Q: Which residue stands out in the binding site on this target, a YlbF family regulator from a Mollicutes bacterium?

A: The methionine that begins the chain. It lies in a loop, while the rest of the site is helical. All structures and outcomes here are computed rather than measured, with each mutant judged by its predicted interface.

Q: The target sequence is: MLDVLIKTDDTIDLIDQSDIIKSLKKLKKEIDKNDEVQMLISNFNKHKKKYENDLIITKQLSLAKEELYNHPLIYEYRKLFNELNLSILLFNTKILKLLNNKSNVCNNGV

The starting design, an 82-residue minibinder, is: LKEQWKKLKKEIKKIFEKNKHSKDPQKIVKEILEVVEKMNKKFKDKLDEFKKLQKKIKSPEQAALLIIAIAINYLVFLFALL

Co-folded model of the target and the binder:
């Protein structure tokens, strides 16, 4: 069980050193300091809270979402995150394969 | 990613200490899933698949593989929220 933590530490280090995570961190930093993007986020969250309370999709919510998602920084961030999600899906498939093979493979202790 | 892992790692270590004597792999994975669900309710949909696998595991090594998968998927999910 202690080796689980070690293996997870190693995997996280590999992911954290990847170009895709480095790019996402850089974009996040640019998003955090961009006043226009922060105003778009705030406006979207305001109308989203109204929707959650009223359960009515408004023209204002749709416009706020479109303005936010069309911003170049937000568009690039979402694009890179989709690439990360594909890598995670592949990782999940490998884990599933290993779990299925464990019933057929005798584990010799190391 | 590493900051969020430090928080999850601390909780996993607590669960390992609590179950040090009983060493039930299904119980350990179940407790980890409960902690992750408490930490973020939006991750709930992905937890259903892990819960199915948790009931099927029989060995500590299968539990180890599942714990790694849960941790990585959760940490990437948290990264996406921001």
């Amino acid at each position: 069980m202690l080796d689980v933590l070690i293996k997870t530490d190693d995997t996280i280090d590999l992911i954290d050193q990847s170009d895709i995570i480095k790019s996402l961190k850089k974009l996040k930093k640019e998003i955090d300091k961009n006043d226009e993007v922060q105003m778009l986020i705030s406006n979207f969250n305001k109308h989203k809270k109204k929707y959650e309370n009223d359960l009515i999709i408004t023209k204002q919510l749709s416009l706020a979402k479109e303005e936010l998602y069309n911003h170049p920084l937000i568009y690039e961030y979402r694009k890179l995150f989709n690439e990360l999600n594909l890598s995670i899906l592949l990782f999940n498939t490998k884990i599933l394969k290993l779990l299925n093979n464990k019933s057929n493979v005798c584990n010799n202790g190391v | 990613l590493k900051e969020q892992w430090k928080k999850l790692k601390k909780e996993i270590k607590k669960i390992f200490e609590k179950n040090k004597h009983s060493k039930d792999p299904q119980k350990i994975v179940k407790e980890i899933l409960e902690v992750v669900e408490k930490m973020n309710k939006k991750f709930k949909d992905k937890l259903d698949e892990f819960k199915k696998l948790q009931k099927k595991i029989k060995s500590p090594e299968q539990a180890a593989l599942l714990i790694i998968a849960i941790a990585i998927n959760y940490l990437v999910f948290l990264f996406a929220l921001l």

Each mutant is compared with the best binder design so far, the reference. What does L1V+E61F do?

A: Binder L1, at the tip of the chain, rests on target I21, and E61 in helix 4 forms a salt bridge with target K102. The mutant is neither a better nor a poorer predicted binder. V1 only grazes target I12 and D16, while F61 lies against K102, which suggests the salt bridge is dispensable.

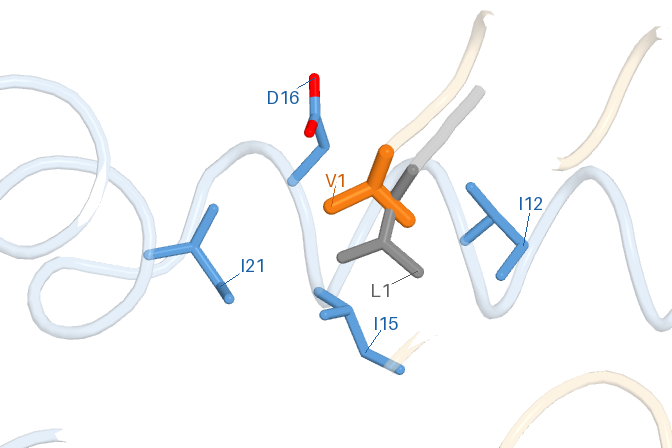
L1V near target I12, I15, D16 and I21, with the old side chain gray, the new one orange and target residues blue. Throughout, dashed lines are the polar contacts of just the one model drawn; the text counts only contacts that most of the models share.

Q: What about A80K?

A: A80, in the binder's tail, touches target F81. This gives a better predicted binder and becomes the reference. K80 still meets F81, and although binder V76 loses that ring, binder L81 and L82 now reach target K28 and Y69. The longer side chain may help settle the tail against the target.

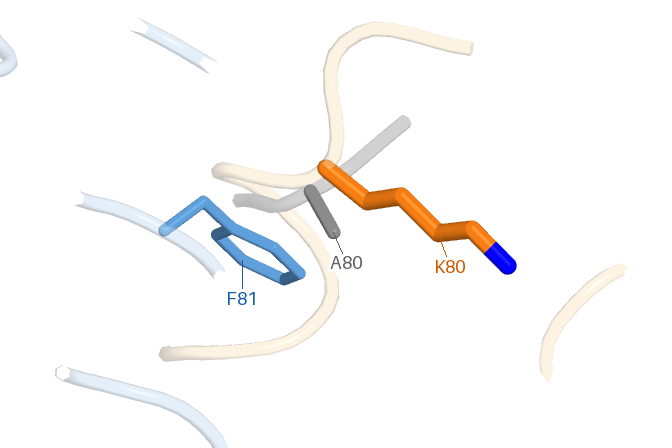
A80K beside target F81.

Q: And Q62W+L81E?

A: Q62 in helix 4 touches target L99 and K102 and hydrogen-bonds to the L99 backbone, while binder L81 lies against target K28 and Y77. The result is a poorer predicted binder. W62 adds target S103 but lacks the hydrogen bond. E81 hardly reaches Y77, and the neighboring binder F79 and L82 lose contacts too. A loosened tail is plausible, though either edit could be responsible.

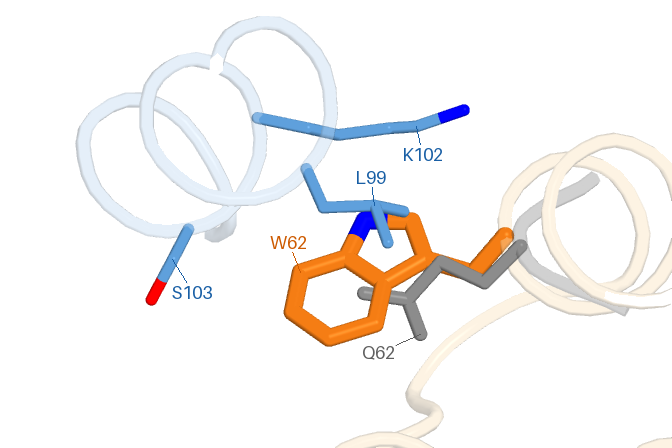
Q62W with target L99, K102 and S103.

Q: How does A69M+F79M fare?

A: Both sit in helix 4. A69 touches target I95, and F79 covers target I21, L24, K25 and F81, with a backbone hydrogen bond to Y77. The pair makes a better predicted binder, and both edits are carried forward. M69 spreads over target F91, N92 and I95. M79 keeps I21, L24 and the hydrogen bond, and binder V76 regains target F81. Flexible methionines may fit these largely nonpolar surfaces more closely, but their contributions cannot be separated.

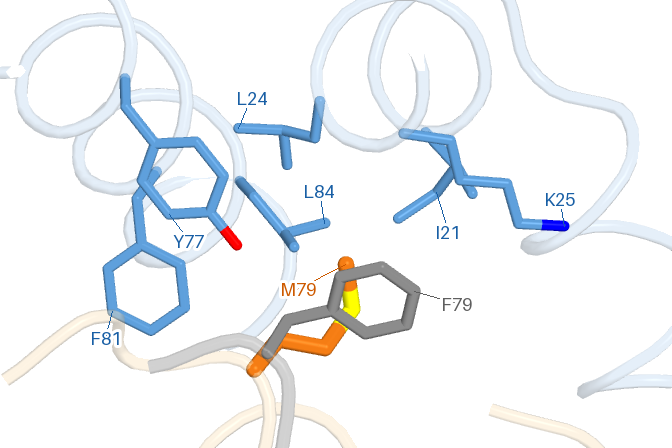
F79M among target I21, L24, K25, Y77, F81 and L84.

Q: What happens with A64S?

A: A64 in helix 4 rests on target V4. The mutant is a comparable predicted binder, so the reference stays. S64 makes the same contact, and its hydroxyl finds no evident partner.

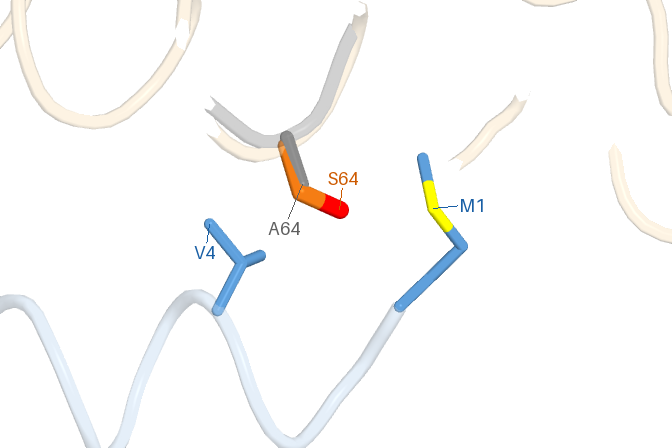
A64S near target M1 and V4.

Q: And K9G?

A: K9 in binder helix 1 forms a salt bridge with target D9. Predicted binding is about the same. G9 merely brushes target L5, and binder K2 packs less against target D13 and D16. This salt bridge apparently adds little, as is common for charge pairs exposed to water.

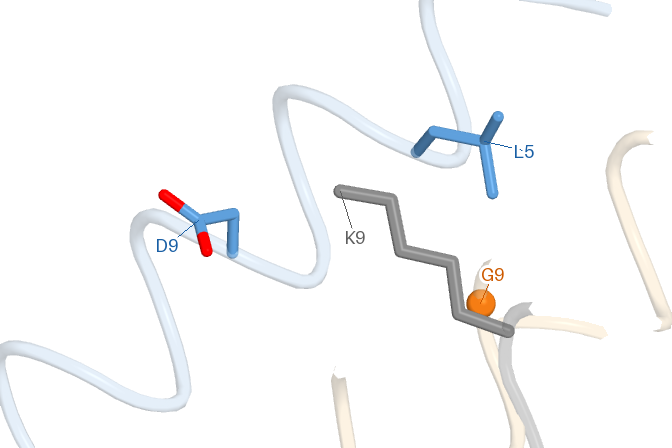
K9G with target L5 and D9.

Q: What does E61I do?

A: In this reference, E61 leans on target K102. The mutant is an equivalent predicted binder. I61 has no consistent contact with the target, so the position probably contributes little.

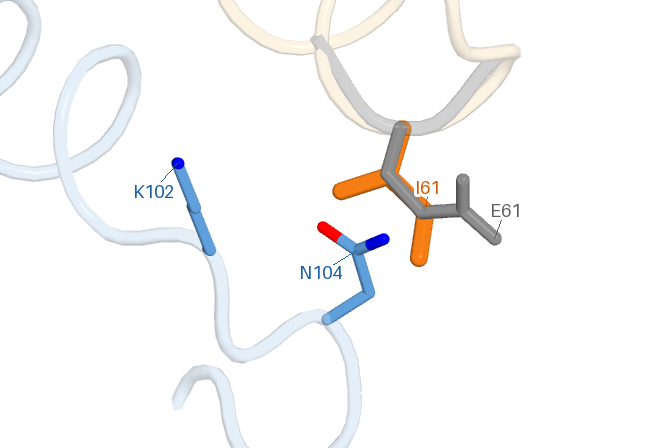
E61I near target K102 and N104.

Q: What about I68Y?

A: I68 in helix 4 touches target V4 and K7. With tyrosine, the design is a better predicted binder and takes over as the reference. Y68 gives up V4 but spans target K7, T8, T11, F91 and I95, hydrogen-bonding to T11, while binder M69 gains target L96. The ring probably fills space between target helices that isoleucine cannot reach.

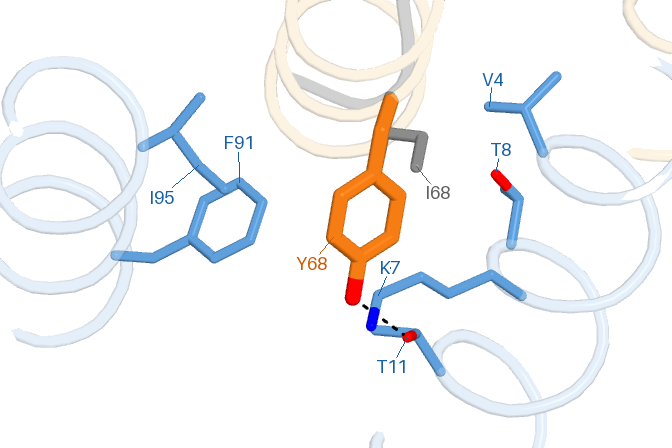
I68Y among target V4, K7, T8, T11, F91 and I95.

Q: How about I28M+N73I?

A: I28 in helix 2 grazes target M1, and N73 in helix 4 hydrogen-bonds to target N92. Together the edits yield a poorer predicted binder. M28 is just as marginal a contact, while I73 presses on N92 without a hydrogen bond. A small amide may suit that polar spot better than a branched hydrocarbon, although the edit is not isolated.

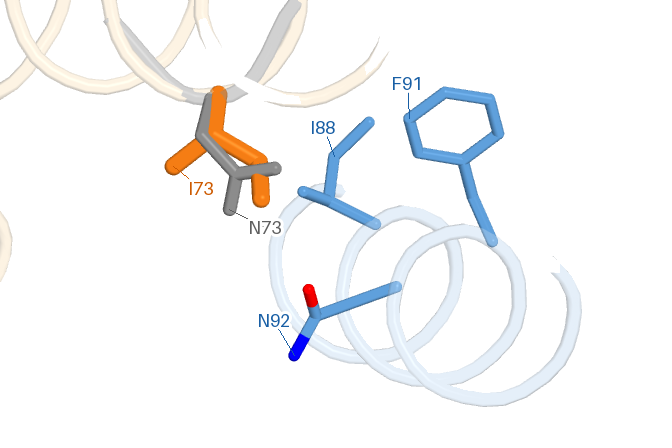
N73I with target I88, F91 and N92.

Q: And L53M+K58P?

A: L53 in helix 3 rests on target L96, and K58, in the following loop, has no lasting target contact. This is a far poorer predicted binder. No reliable bound arrangement emerges, so there are no new contacts to read. Proline restricts the backbone and might distort the approach to helix 4, but a role for M53 cannot be excluded.

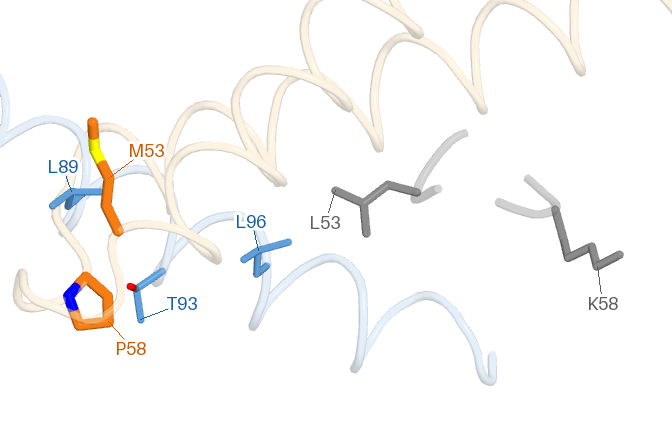
K58P and L53M laid onto the reference's pose, with target L89, T93 and L96.

Q: What comes of I28M+A64N?

A: Binder I28 only skims target M1, and A64 skims M1 and V4. The mutant is a similar predicted binder. Both new side chains sit more firmly on those same residues, to no evident benefit. Since M28 is tolerated here, N73I looks the likelier cause of the earlier decline.

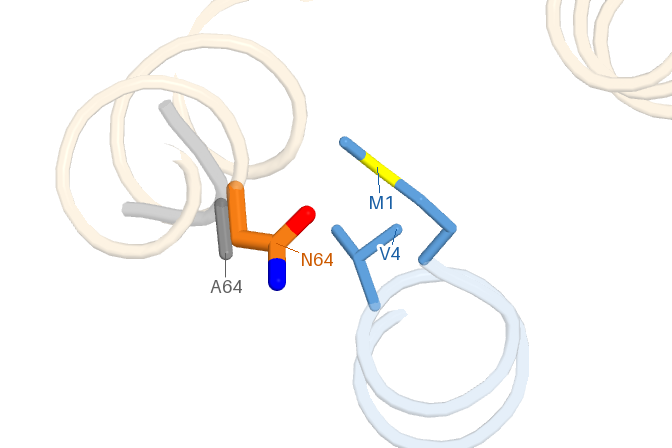
A64N beside target M1 and V4.

Q: What about K9R+L65F?

A: Binder K9 touches target L5 and pairs with D9, while L65 in helix 4 covers target I95, L98, L99 and K102. As a predicted binder, the mutant is level with the reference. R9 preserves the lysine's interactions, and F65 keeps all but I95. Both swaps conserve the side chain's character, which may explain the tolerance.

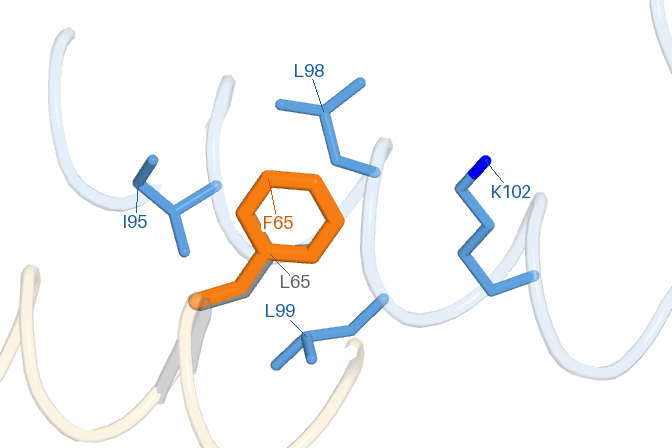
L65F with target I95, L98, L99 and K102.

Q: And K46M+N73H?

A: K46 in helix 3 lightly touches target L89 and N92, and binder N73 hydrogen-bonds to N92. The design comes out a poorer predicted binder. M46 falls out of contact. H73 keeps a hydrogen bond to N92 and adds target I88, but binder M69 loses target L96. If position 73 is responsible, a hydrogen bond is not enough, and asparagine's size and shape may matter too.

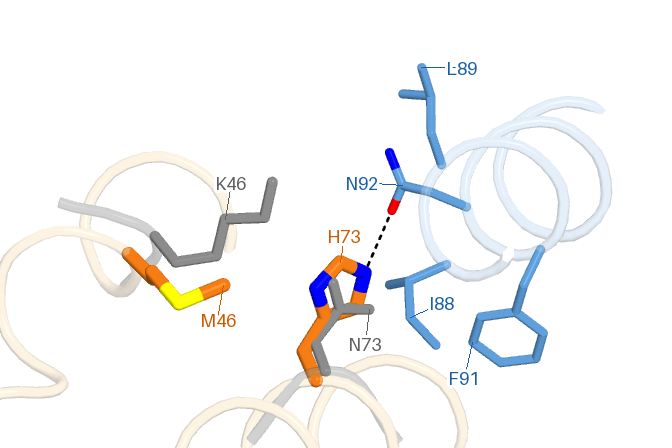
N73H and K46M near target I88, L89, F91 and N92.

Q: How does V76R+L81V turn out?

A: V76 in helix 4 sits on target L84 and I88, and binder L81 on target K28 and Y77. It is a poorer predicted binder. R76 adds target F81 and a hydrogen bond to N85, but V81 loses K28, and binder I72 loses target I12. A long, charged residue may crowd this hydrophobic patch, or the shorter V81 may hold the tail less well.

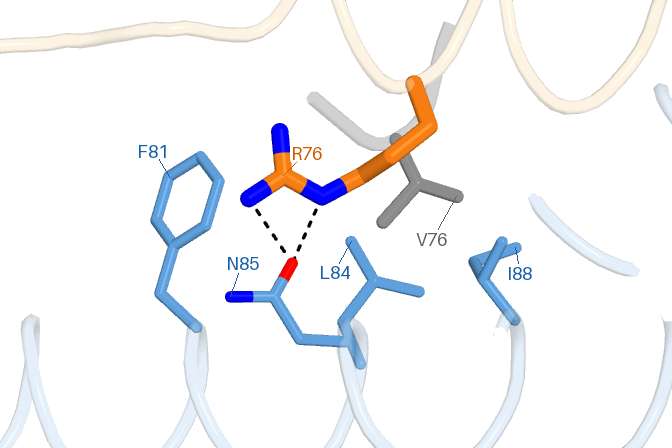
V76R among target F81, L84, N85 and I88.

Q: What about K46E+K80Q?

A: Binder K46 has only its faint contact with target L89 and N92, while K80 lies on target F81. The mutant is an equally good predicted binder. E46 makes no regular contact, and Q80 still meets F81. Position 80 therefore seems to benefit from length more than charge, and the tolerance at 46 points toward N73H in the earlier pair.

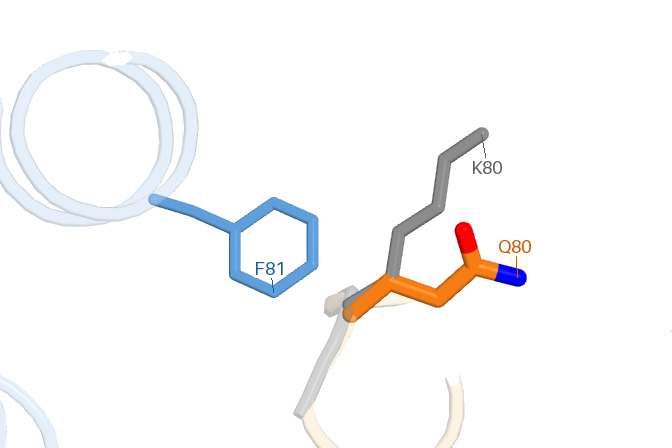
K80Q beside target F81.

Q: And L1M+A64S?

A: Binder L1 now rests on target I12 and I15, and A64 is at the fringe of target M1 and V4. The combination is a far better predicted binder and becomes the reference. Binder M1 touches the same isoleucines, and S64 sits more firmly on V4. Such small contact changes do not explain so large a gain. A64S alone changed little on an earlier reference, which hints at L1M, but the edits may depend on each other or on Y68.

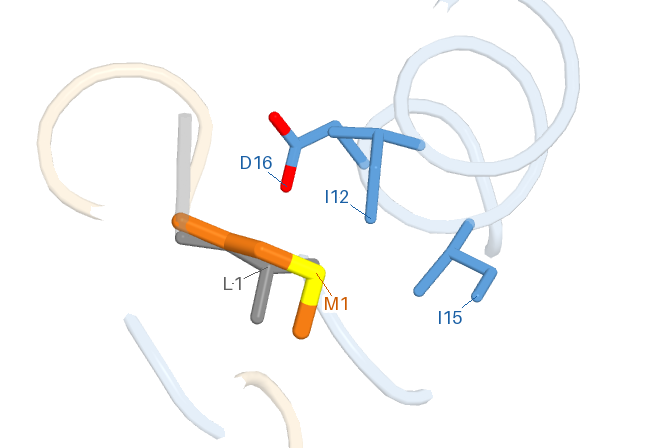
L1M near target I12, I15 and D16.

Q: What does L53I+L75F do?

A: Binder L53 touches target L96, and L75 in helix 4 touches target I12. The mutant is much the same as a predicted binder. I53 keeps L96, and F75 extends to target I15 and D16, while binder K2 gains a salt bridge to D16. However, binder M1 loses both isoleucines and W5 loses target L5, so the ring may simply take over surface that was already covered.

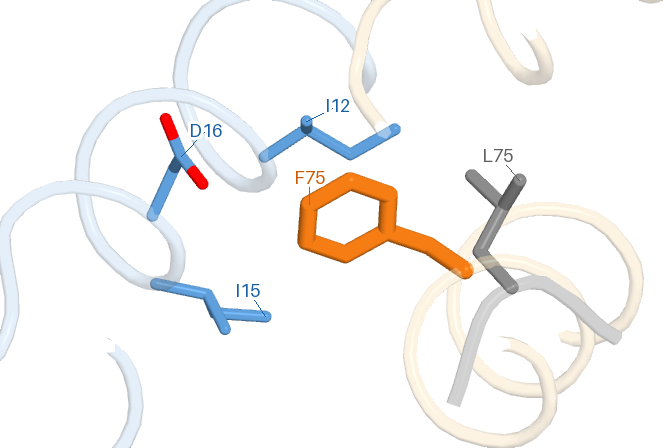
L75F with target I12, I15 and D16.

Q: And Y68F?

A: Binder Y68 lies against target K7, T8, T11, F91 and I95, with its hydroxyl bonded to T11. Removing the hydroxyl leaves a comparable predicted binder. F68 keeps the same packing without the hydrogen bond, suggesting that the ring supplies the benefit.

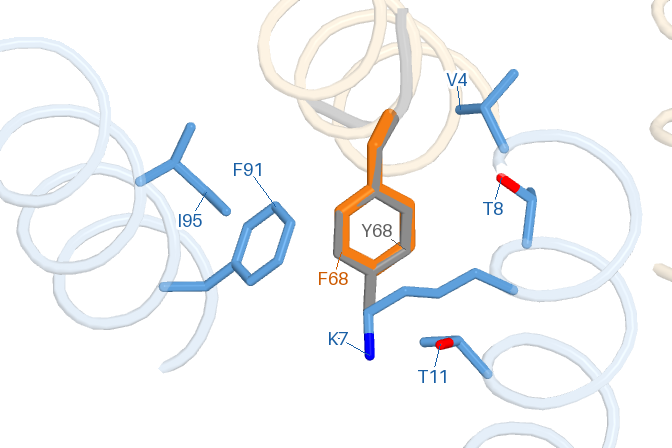
Y68F among target V4, K7, T8, T11, F91 and I95.

Q: Which design is best overall?

A: The one carrying L1M+A64S+I68Y+A69M+F79M+A80K. It is a far better predicted binder than the start, and its interface is modelled with confidence.

Its sequence is: MKEQWKKLKKEIKKIFEKNKHSKDPQKIVKEILEVVEKMNKKFKDKLDEFKKLQKKIKSPEQASLLIYMIAINYLVFLMKLL

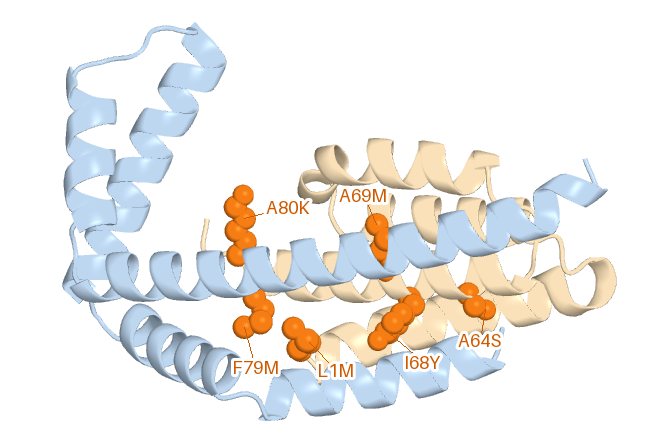
The final complex, with the target pale blue, the binder pale orange and side chains that differ from the start as orange spheres.

Q: What does this target want from a binder?

A: The predictions favor a mostly hydrophobic face on binder helix 4. Position 68 suits an aromatic ring reaching target T11, F91 and I95. Methionines at 69 and 79 are favored as a pair, lying on target F91 and I95 and on I21 and L24 respectively. Binder L65, I72, L75 and V76 complete that face, with N73 as a compact polar partner for target N92. In the tail, a long side chain at 80 meets target F81, and leucine at 81 reaches target K28 and Y77.

Binder W5 and F16 in helix 1 cover the target's first helix, though neither is varied here. Methionine at binder position 1 together with serine at 64 brings a large predicted gain that remains unexplained. The salt bridges from positions 9 and 61 appear optional.

The predictions argue against replacing N73 or L81, and against arginine at 76, tryptophan at 62 and especially L53M+K58P. Each of these warnings comes from paired edits, so the blame on any single residue is uncertain.